A binder at this site on the chemotaxis protein CheW, from Gammaproteobacteria, faces a mixed chemical problem. A strand edge offers backbone hydrogen bonds and nearby valines offer nonpolar surface, but charged side chains lie all around them. Nothing here is measured: the structures and the effects on binding are all computed predictions.

The target sequence is: MDSESNMQSTNNLLDGVITDEDDEKYVGPSIRCVMFNLDSEVYGINVKKIREVLRVGAIRKVEGSAPSVLGVINVRGVIVTVVDTRLTYGLPTKPVDDLSRIIIVELDTDNIVGMMVDCVMEVKDIPESQFEPMSATKEGASRYLQGIAHYNGDVIVLIDVDSMFSGQT

The starting design is an 83-residue minibinder: SEIVSIRIIHVDLTGETEKEQDELLEAAAEEVEREFGIPKKLVVALSNRVKKIGETVLKQPGVTLQIQKDGDTFYLITIRFAQ

Structure prediction before any mutation:
């Protein structure tokens, strides 16, 4: 009975709701992605590259940083540089609002970067069969794109964060 | 319909004995309990199920706990909060 305030404040996940398992059988490999927006465009990042997604709080500006760098935040004791993902893609800045999020990604170099985005929509499994890789002959901004996926009539831009931030090693 | 926050705990069991692997998974479950109030025993039970079937998902209103294997020795524990 002395369930303790913790159980009451959380409304413990075990207490009232039957667990549900996503047991839909699919055949073939898929990529699990966090889906986000910049304006009306939909982007995805493989969850294997993601540490967490946070609301946007105070960002401490750093003098002399690159134009796309908003500043730094403290994530569980680790100082993380936050970039404005809109500027990385050549879009104008947008004021932070209640839908804005920071996606914390870990690169192959073990560096950790925060990506400020307009909104994080969902976590989705994208079948690899629906993935169209980008041509290796593309240059410039296309080097950030690992490919395009078509899913339920939507176009989803798949991002390689290691390519996106590779010049920062 | 948007995500409020996500936490993804990466558990690397590579090169560990079976006993050490169980200890690492239990430590991750303790962290989930400490951070989110999700009972450690539930997280351990779901992790053991994942050893057999590769993935499991617990869905509650506004929160989803998902545990998946990536290969033989790597686990991802994902906690999603959505509105």
């Amino acid at each position: 009975m002395d369930s303790e305030s913790n159980m009451q404040s959380t409304n413990n996940l075990l207490d009232g709701v039957i667990t549900d398992e996503d047991d839909e059988k699919y055949v073939g490999p898929s990529i699990r992605c966090v889906m986000f927006n910049l304006d009306s465009e939909v982007y995805g990042i493989n969850v294997k590259k993601i540490r967490e997604v946070l609301r946007v709080g105070a960002i401490r500006k750093v003098e002399g940083s690159a134009p796309s760098v908003l500043g730094v935040i403290n994530v569980r004791g680790v100082i993380v540089t936050v970039v404005d993902t809109r500027l990385t893609y050549g879009l104008p800045t947008k004021p932070v609002d209640d839908l804005s999020r920071i996606i914390i990604v870990e690169l192959d170099t073990d560096n950790i970067v925060g990506m400020m985005v307009d909104c994080v929509m969902e976590v989705k499994d994208i079948p690899e069969s629906q993935f169209e890789p980008m041509s290796a002959t593309k240059e410039g901004a296309s080097r950030y794109l690992q490919g395009i996926a078509h899913y339920n009539g939507d176009v989803i831009v798949l991002i390689d964060v290691d390519s996106m931030f590779s010049g920062q090693t | 319909s948007e995500i409020v926050s996500i936490r993804i705990i990466h558990v690397d069991l590579t090169g560990e004995t079976e006993k050490e692997q169980d200890e690492l998974l239990e430590a991750a479950a303790e962290e989930v309990e400490r951070e989110f109030g999700i009972p450690k025993k539930l997280v351990v039970a779901l992790s053991n199920r994942v050893k057999k079937i590769g993935e499991t998902v617990l869905k509650q209103p506004g929160v989803t706990l998902q545990i998946q294997k990536d290969g033989d020795t790597f686990y991802l524990i994902t906690i999603r909060f959505a509105q």

The binder's first strand runs along the target's edge, with binder I6 and I8 pairing their backbones with target V53 and R51. Elsewhere, binder E35, E55 and D70 form salt bridges with target R76, R32 and K48, respectively. Each trial mutates the running best and is compared with it.

Trial 1 makes Q83->Y, and the calculation is indifferent. At the binder's C-terminal end, glutamine only grazes target R55, and tyrosine merely brushes R55 and R101. A backbone hydrogen bond appears between binder V57 and target I18 without evident benefit, so the starting design stays.

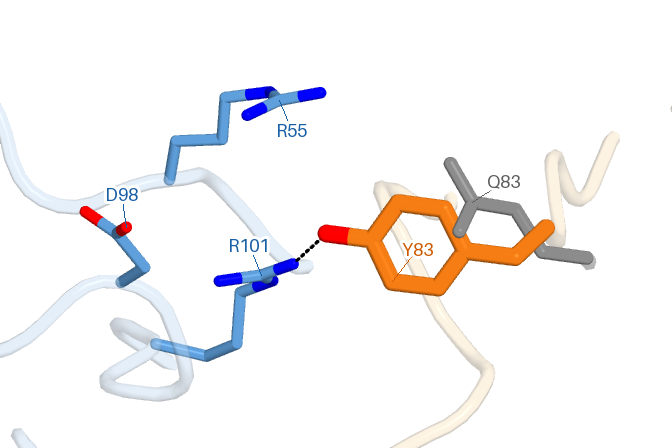
Q83->Y near target R55, D98 and R101, with the old side chain gray, the new one orange and target residues blue. Dashes in these pictures mark polar contacts in a single prediction; the text follows the consensus of the predictions, so the two can differ.

Trial 2, E2->I, is predicted to stabilize the complex. The glutamate in the binder's N-terminal loop makes only glancing contacts, whereas isoleucine settles against target L99. A nonpolar side chain probably suits this leucine better than a carboxylate, which is costly to strip of water. I2 is carried forward.

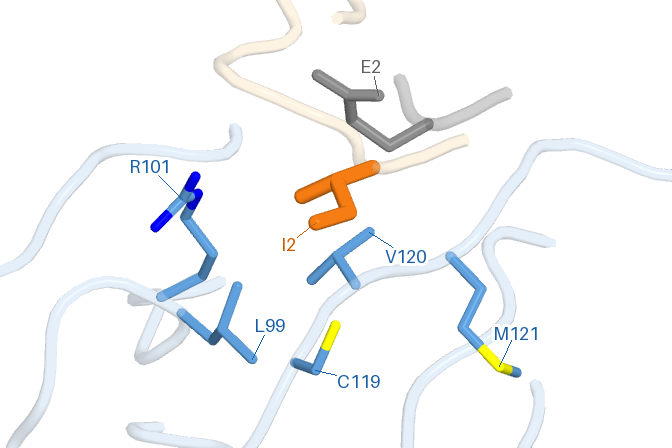
E2->I beside target L99, R101 and V120.

In trial 3, R7->H is favored by the calculation and enters the running best. This first-strand arginine lies against target E52 and R76, placing two positive charges close together. Histidine keeps the E52 contact and leaves R76, which may relieve repulsion. Contacts also shift elsewhere, with binder V4 meeting target R55 and binder Y75 replacing L76 against target K48, so the cause is uncertain.

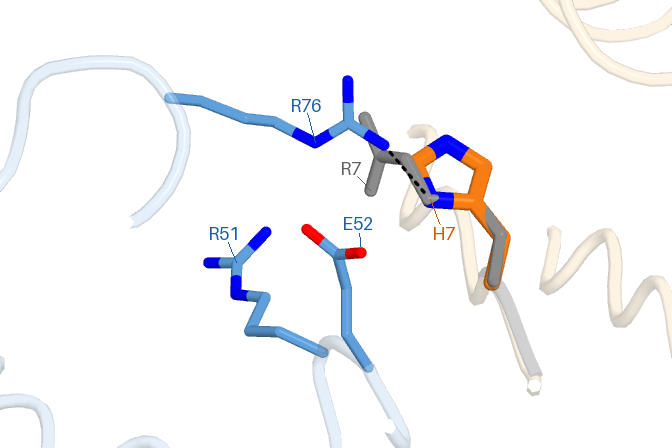
R7->H beside target R51, E52 and R76.

Trial 4 combines H7->R with F81->Y, and the pair is superior by the score. Binder R7 regains its contact with target R76, like charge included, while neither aromatic residue at fourth-strand position 81 holds a lasting contact with the target. This design differs from that of trial 2 only by Y81, which points to the tyrosine as the source of the gain, though the contacts do not explain how. Both mutations are kept.

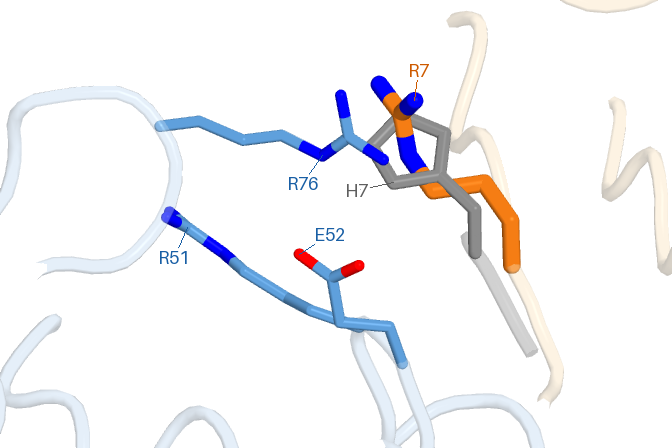
H7->R beside target R51, E52 and R76.

Trial 5, H10->W with A45->M, is predicted to destabilize the complex. On the first strand, tryptophan retains histidine's contact with target K48 and its hydrogen bond to the I50 backbone, and spreads onto K49, I50, R51 and E106. Methionine in the binder's second helix reaches target L14. The added contacts do not account for the loss, though bulk among charged residues could carry a cost. Neither mutation is kept.

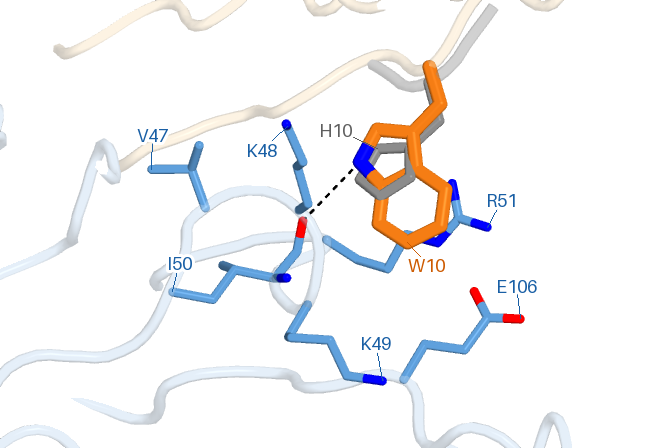
H10->W among target K48, K49, I50, R51 and E106.

Trial 6 pairs S47->A with Q68->E and comes out about level by the score. Binder position 47, in the second helix, engages the target in neither form. On the third strand, glutamate turns glutamine's contact with target R32 into a salt bridge, whose attraction may be offset by lost hydration. The running best is unchanged.

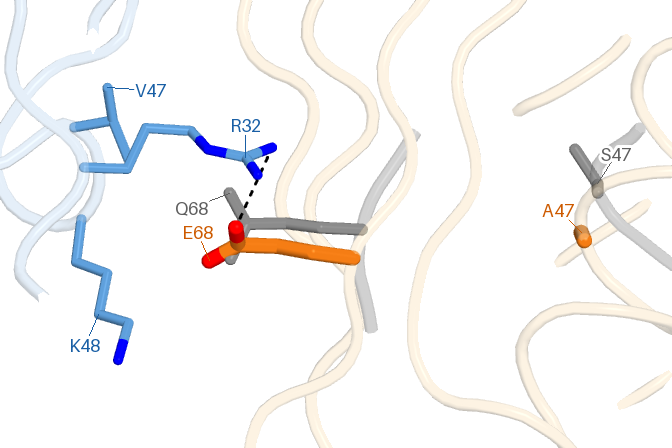
Q68->E and S47->A, shown with target R32, V47 and K48.

The mutations of trial 7, R7->Q and T56->H, are disfavored by the calculation and dropped. Glutamine gives up the arginine's contacts with target E52 and R76, and the salt bridge from binder E35 to R76 disappears too. Second-strand position 56 only trades a faint contact with target T19 for one with V17. The losses around position 7 seem the likelier cause, but the pair does not isolate them.

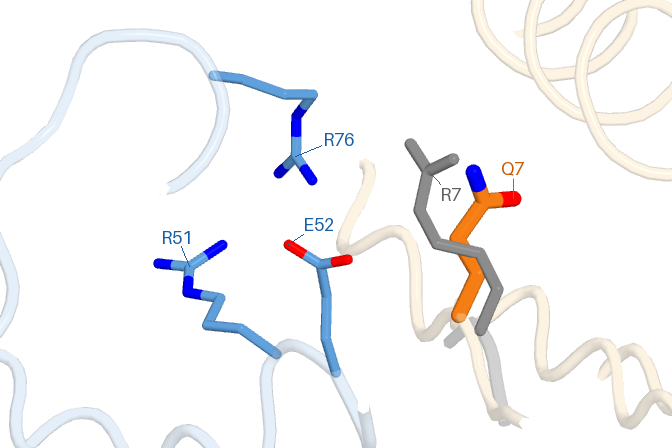
R7->Q beside target R51, E52 and R76.

In trial 8, K41->Y and Y75->F leave predicted stability about where it was. The new tyrosine in the binder's second helix just skims target L13. Fourth-strand position 75 rests on target K48 with either ring, suggesting that the hydroxyl matters little. Neither is carried forward.

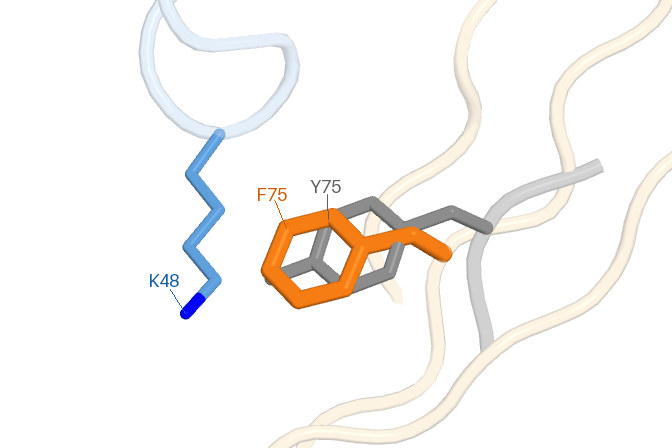
Y75->F beside target K48.

Trial 9 introduces I6->L and L46->F, a combination far inferior by the score. Leucine preserves the backbone pairing with target V53, but its side chain leaves V34 and meets E52 instead. In the second helix, phenylalanine loses the contact that binder L46 makes with target L14. Either loss of nonpolar packing could be responsible, and new contacts from the binder's N-terminal loop do not compensate. Both are discarded.

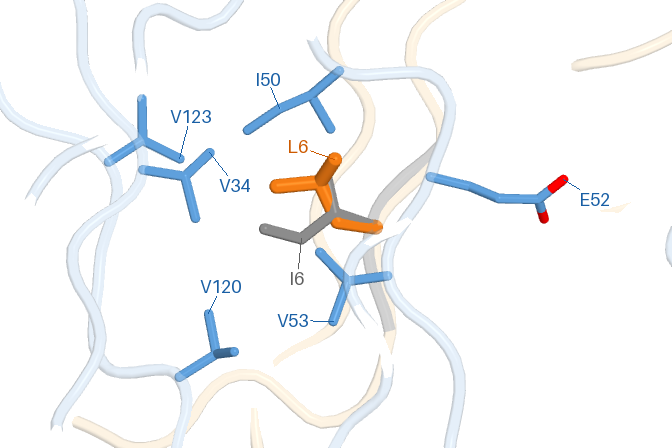
I6->L among target V34, E52 and V53.

Trial 10, I3->Q with R49->F, is strongly disfavored by the calculation. In the running best, binder I3 lies against target V120 and E122 and makes a backbone hydrogen bond to R101, while R49 in the second helix only skirts the target's N-terminal region. The mutant cannot be placed reliably on the target, so there are no new contacts to interpret, and it is set aside.

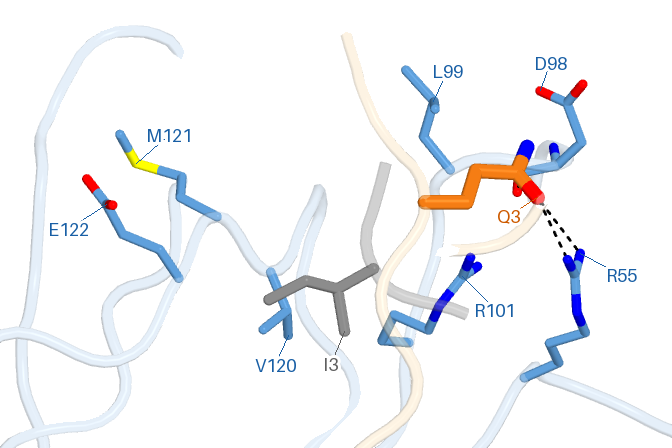
I3->Q, shown with target R101, V120 and E122.

Trial 11 makes R7->E and R49->V, which together are predicted to destabilize the complex greatly. Glutamate might seem a natural partner for target R76, but target E52 is also close and may repel it, and the new side chain hardly reaches either. Valine makes no persistent contact, and binder L46 comes away from target L14. The blame cannot be divided, and the running best stands.

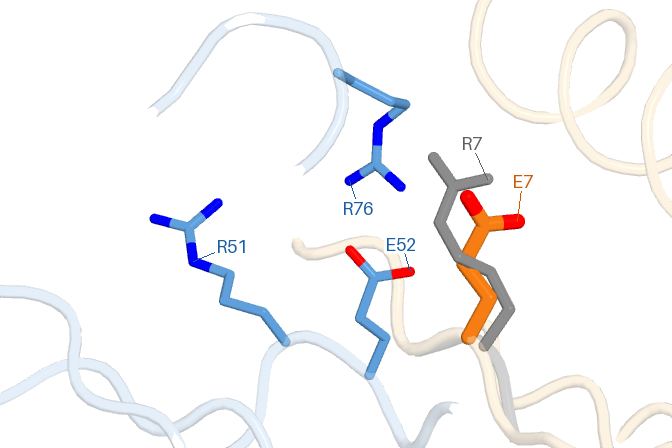
R7->E beside target R51, E52 and R76.

Trial 12, E55->S, is neither favored nor disfavored by the calculation. Serine on the second strand gives up the salt bridge with target R32, but also removes a negative charge near target D125. The two effects may roughly cancel. The binder keeps E55.

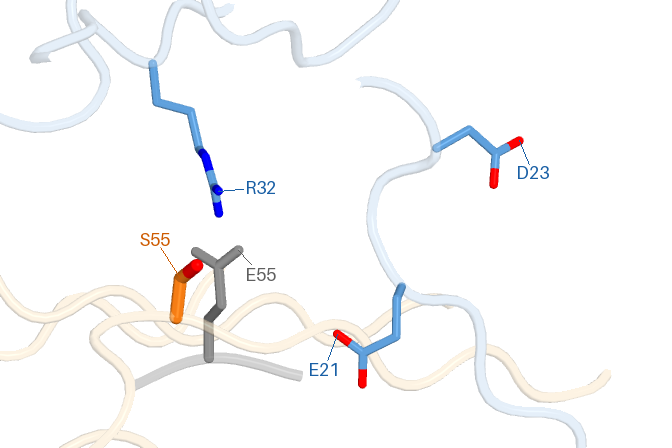
E55->S near target E21, D23 and R32.

In trial 13, V57->T and Q68->M are predicted to stabilize the complex, and both join the running best. Methionine maintains the contact with target R32 and adds V47, plausibly because its flexible nonpolar chain can lie along the arginine and still reach the valine. Second-strand position 57 remains peripheral, moving from the fringe of target I18 and T19 to that of V17 and D20. Methionine offers the clearer explanation, but it is not tested alone.

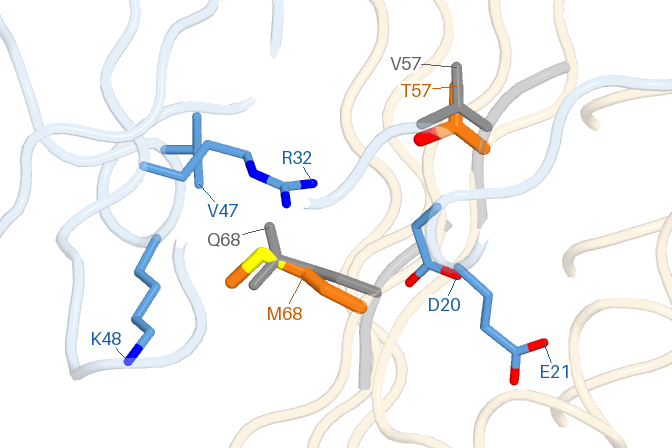
Q68->M and V57->T, shown with target D20, R32 and V47.

Trial 14 combines I8->Y with H10->Q and is markedly inferior by the score. Before mutation, binder I8 sits on target V47 and I50, while binder H10 lies against K48 and hydrogen-bonds to the I50 backbone. Afterward, no trustworthy arrangement of the complex emerges. Tyrosine may be too large for its place, or the histidine may be needed, and neither mutation is retained.

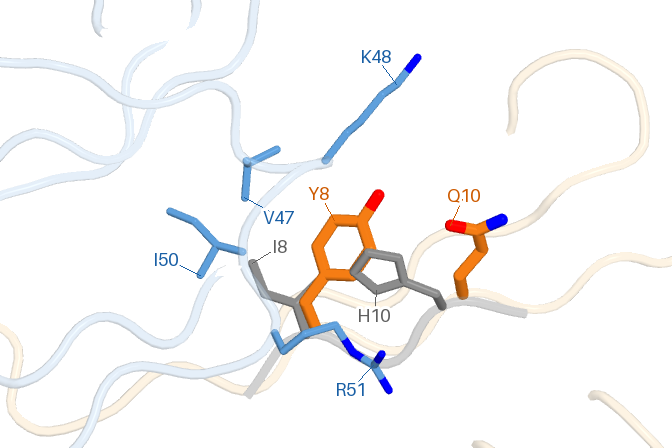
I8->Y and H10->Q, shown with target V47, K48, I50 and R51.

Trial 15, I8->V, makes little difference to predicted stability. Valine keeps the contacts with target V47 and I50 and the backbone pairing with R51, against which it now also rests. Being nonpolar and beta-branched like isoleucine, it apparently does the same job. The running best keeps I8.

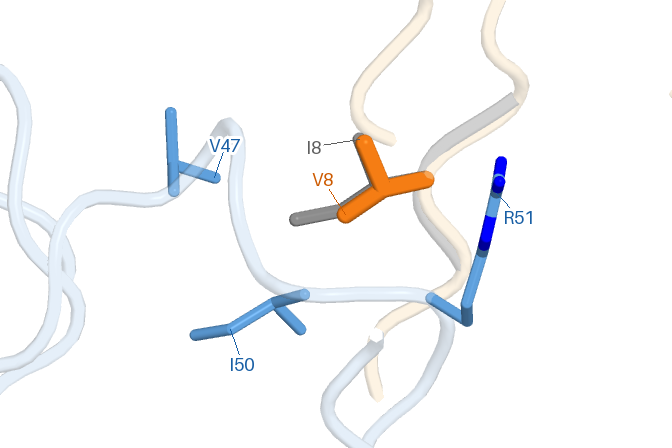
I8->V beside target V47, I50 and R51.

Trial 16 makes I3->Q alone, which is predicted to destabilize the complex severely. Glutamine lies against target L99, and the packing with V120 and E122 and the backbone hydrogen bond to R101 are gone. Isoleucine probably anchors the binder's loop in a way that a polar amide cannot. The mutation is rejected, and it could have been enough to explain trial 10.

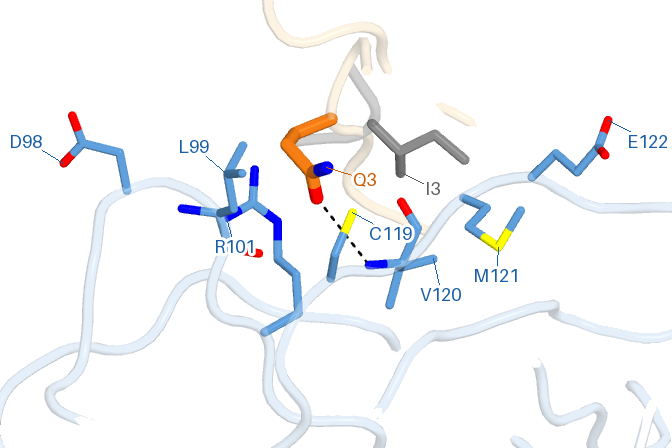
I3->Q among target L99, R101, V120 and E122.

The overall best is the design from trial 13, carrying E2->I, V57->T, Q68->M and F81->Y. It is far superior to the start by the score, and its interface is predicted with confidence.

Its sequence is: SIIVSIRIIHVDLTGETEKEQDELLEAAAEEVEREFGIPKKLVVALSNRVKKIGETTLKQPGVTLQIMKDGDTFYLITIRYAQ

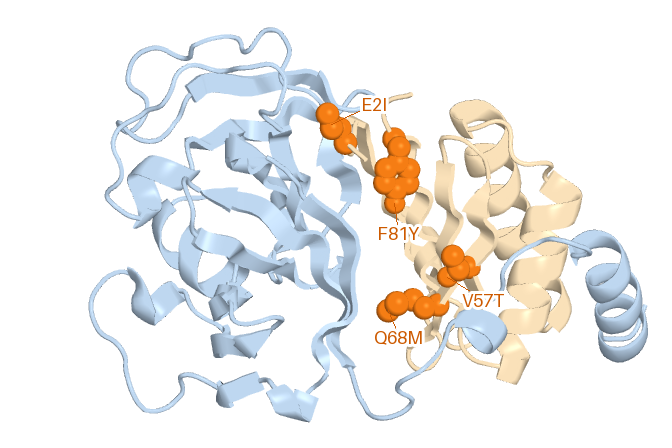
The whole final complex, with the target pale blue, the binder pale orange and side chains that differ from the start as orange spheres.

Against this target, the predictions favor a binder strand that pairs with target R51 and V53 and presents branched nonpolar side chains: isoleucine at binder position 6 for target V34 and V53, and isoleucine or valine at 8 for V47 and I50. In the preceding loop, they favor isoleucine at 2 for target L99 and especially at 3 for V120 and E122. Binder position 7 does well with arginine or histidine, both of which stay against target E52. Around this core, the favored design sets binder H10, D70 and an aromatic ring at 75 against target K48, E35 against target R76, and M68 across target R32 and V47. Binder Y81 appears to help without steady contact.

The calculations argue most directly against glutamine at binder position 3. On the evidence of paired mutations only, they also discourage leucine at 6, glutamine or glutamate at 7, tyrosine at 8, and tryptophan or glutamine at 10. Adding or removing a salt bridge to target R32 changes little, so the predictions favor preserving the strand pairing and the fit of nonpolar side chains over adding charge or bulk.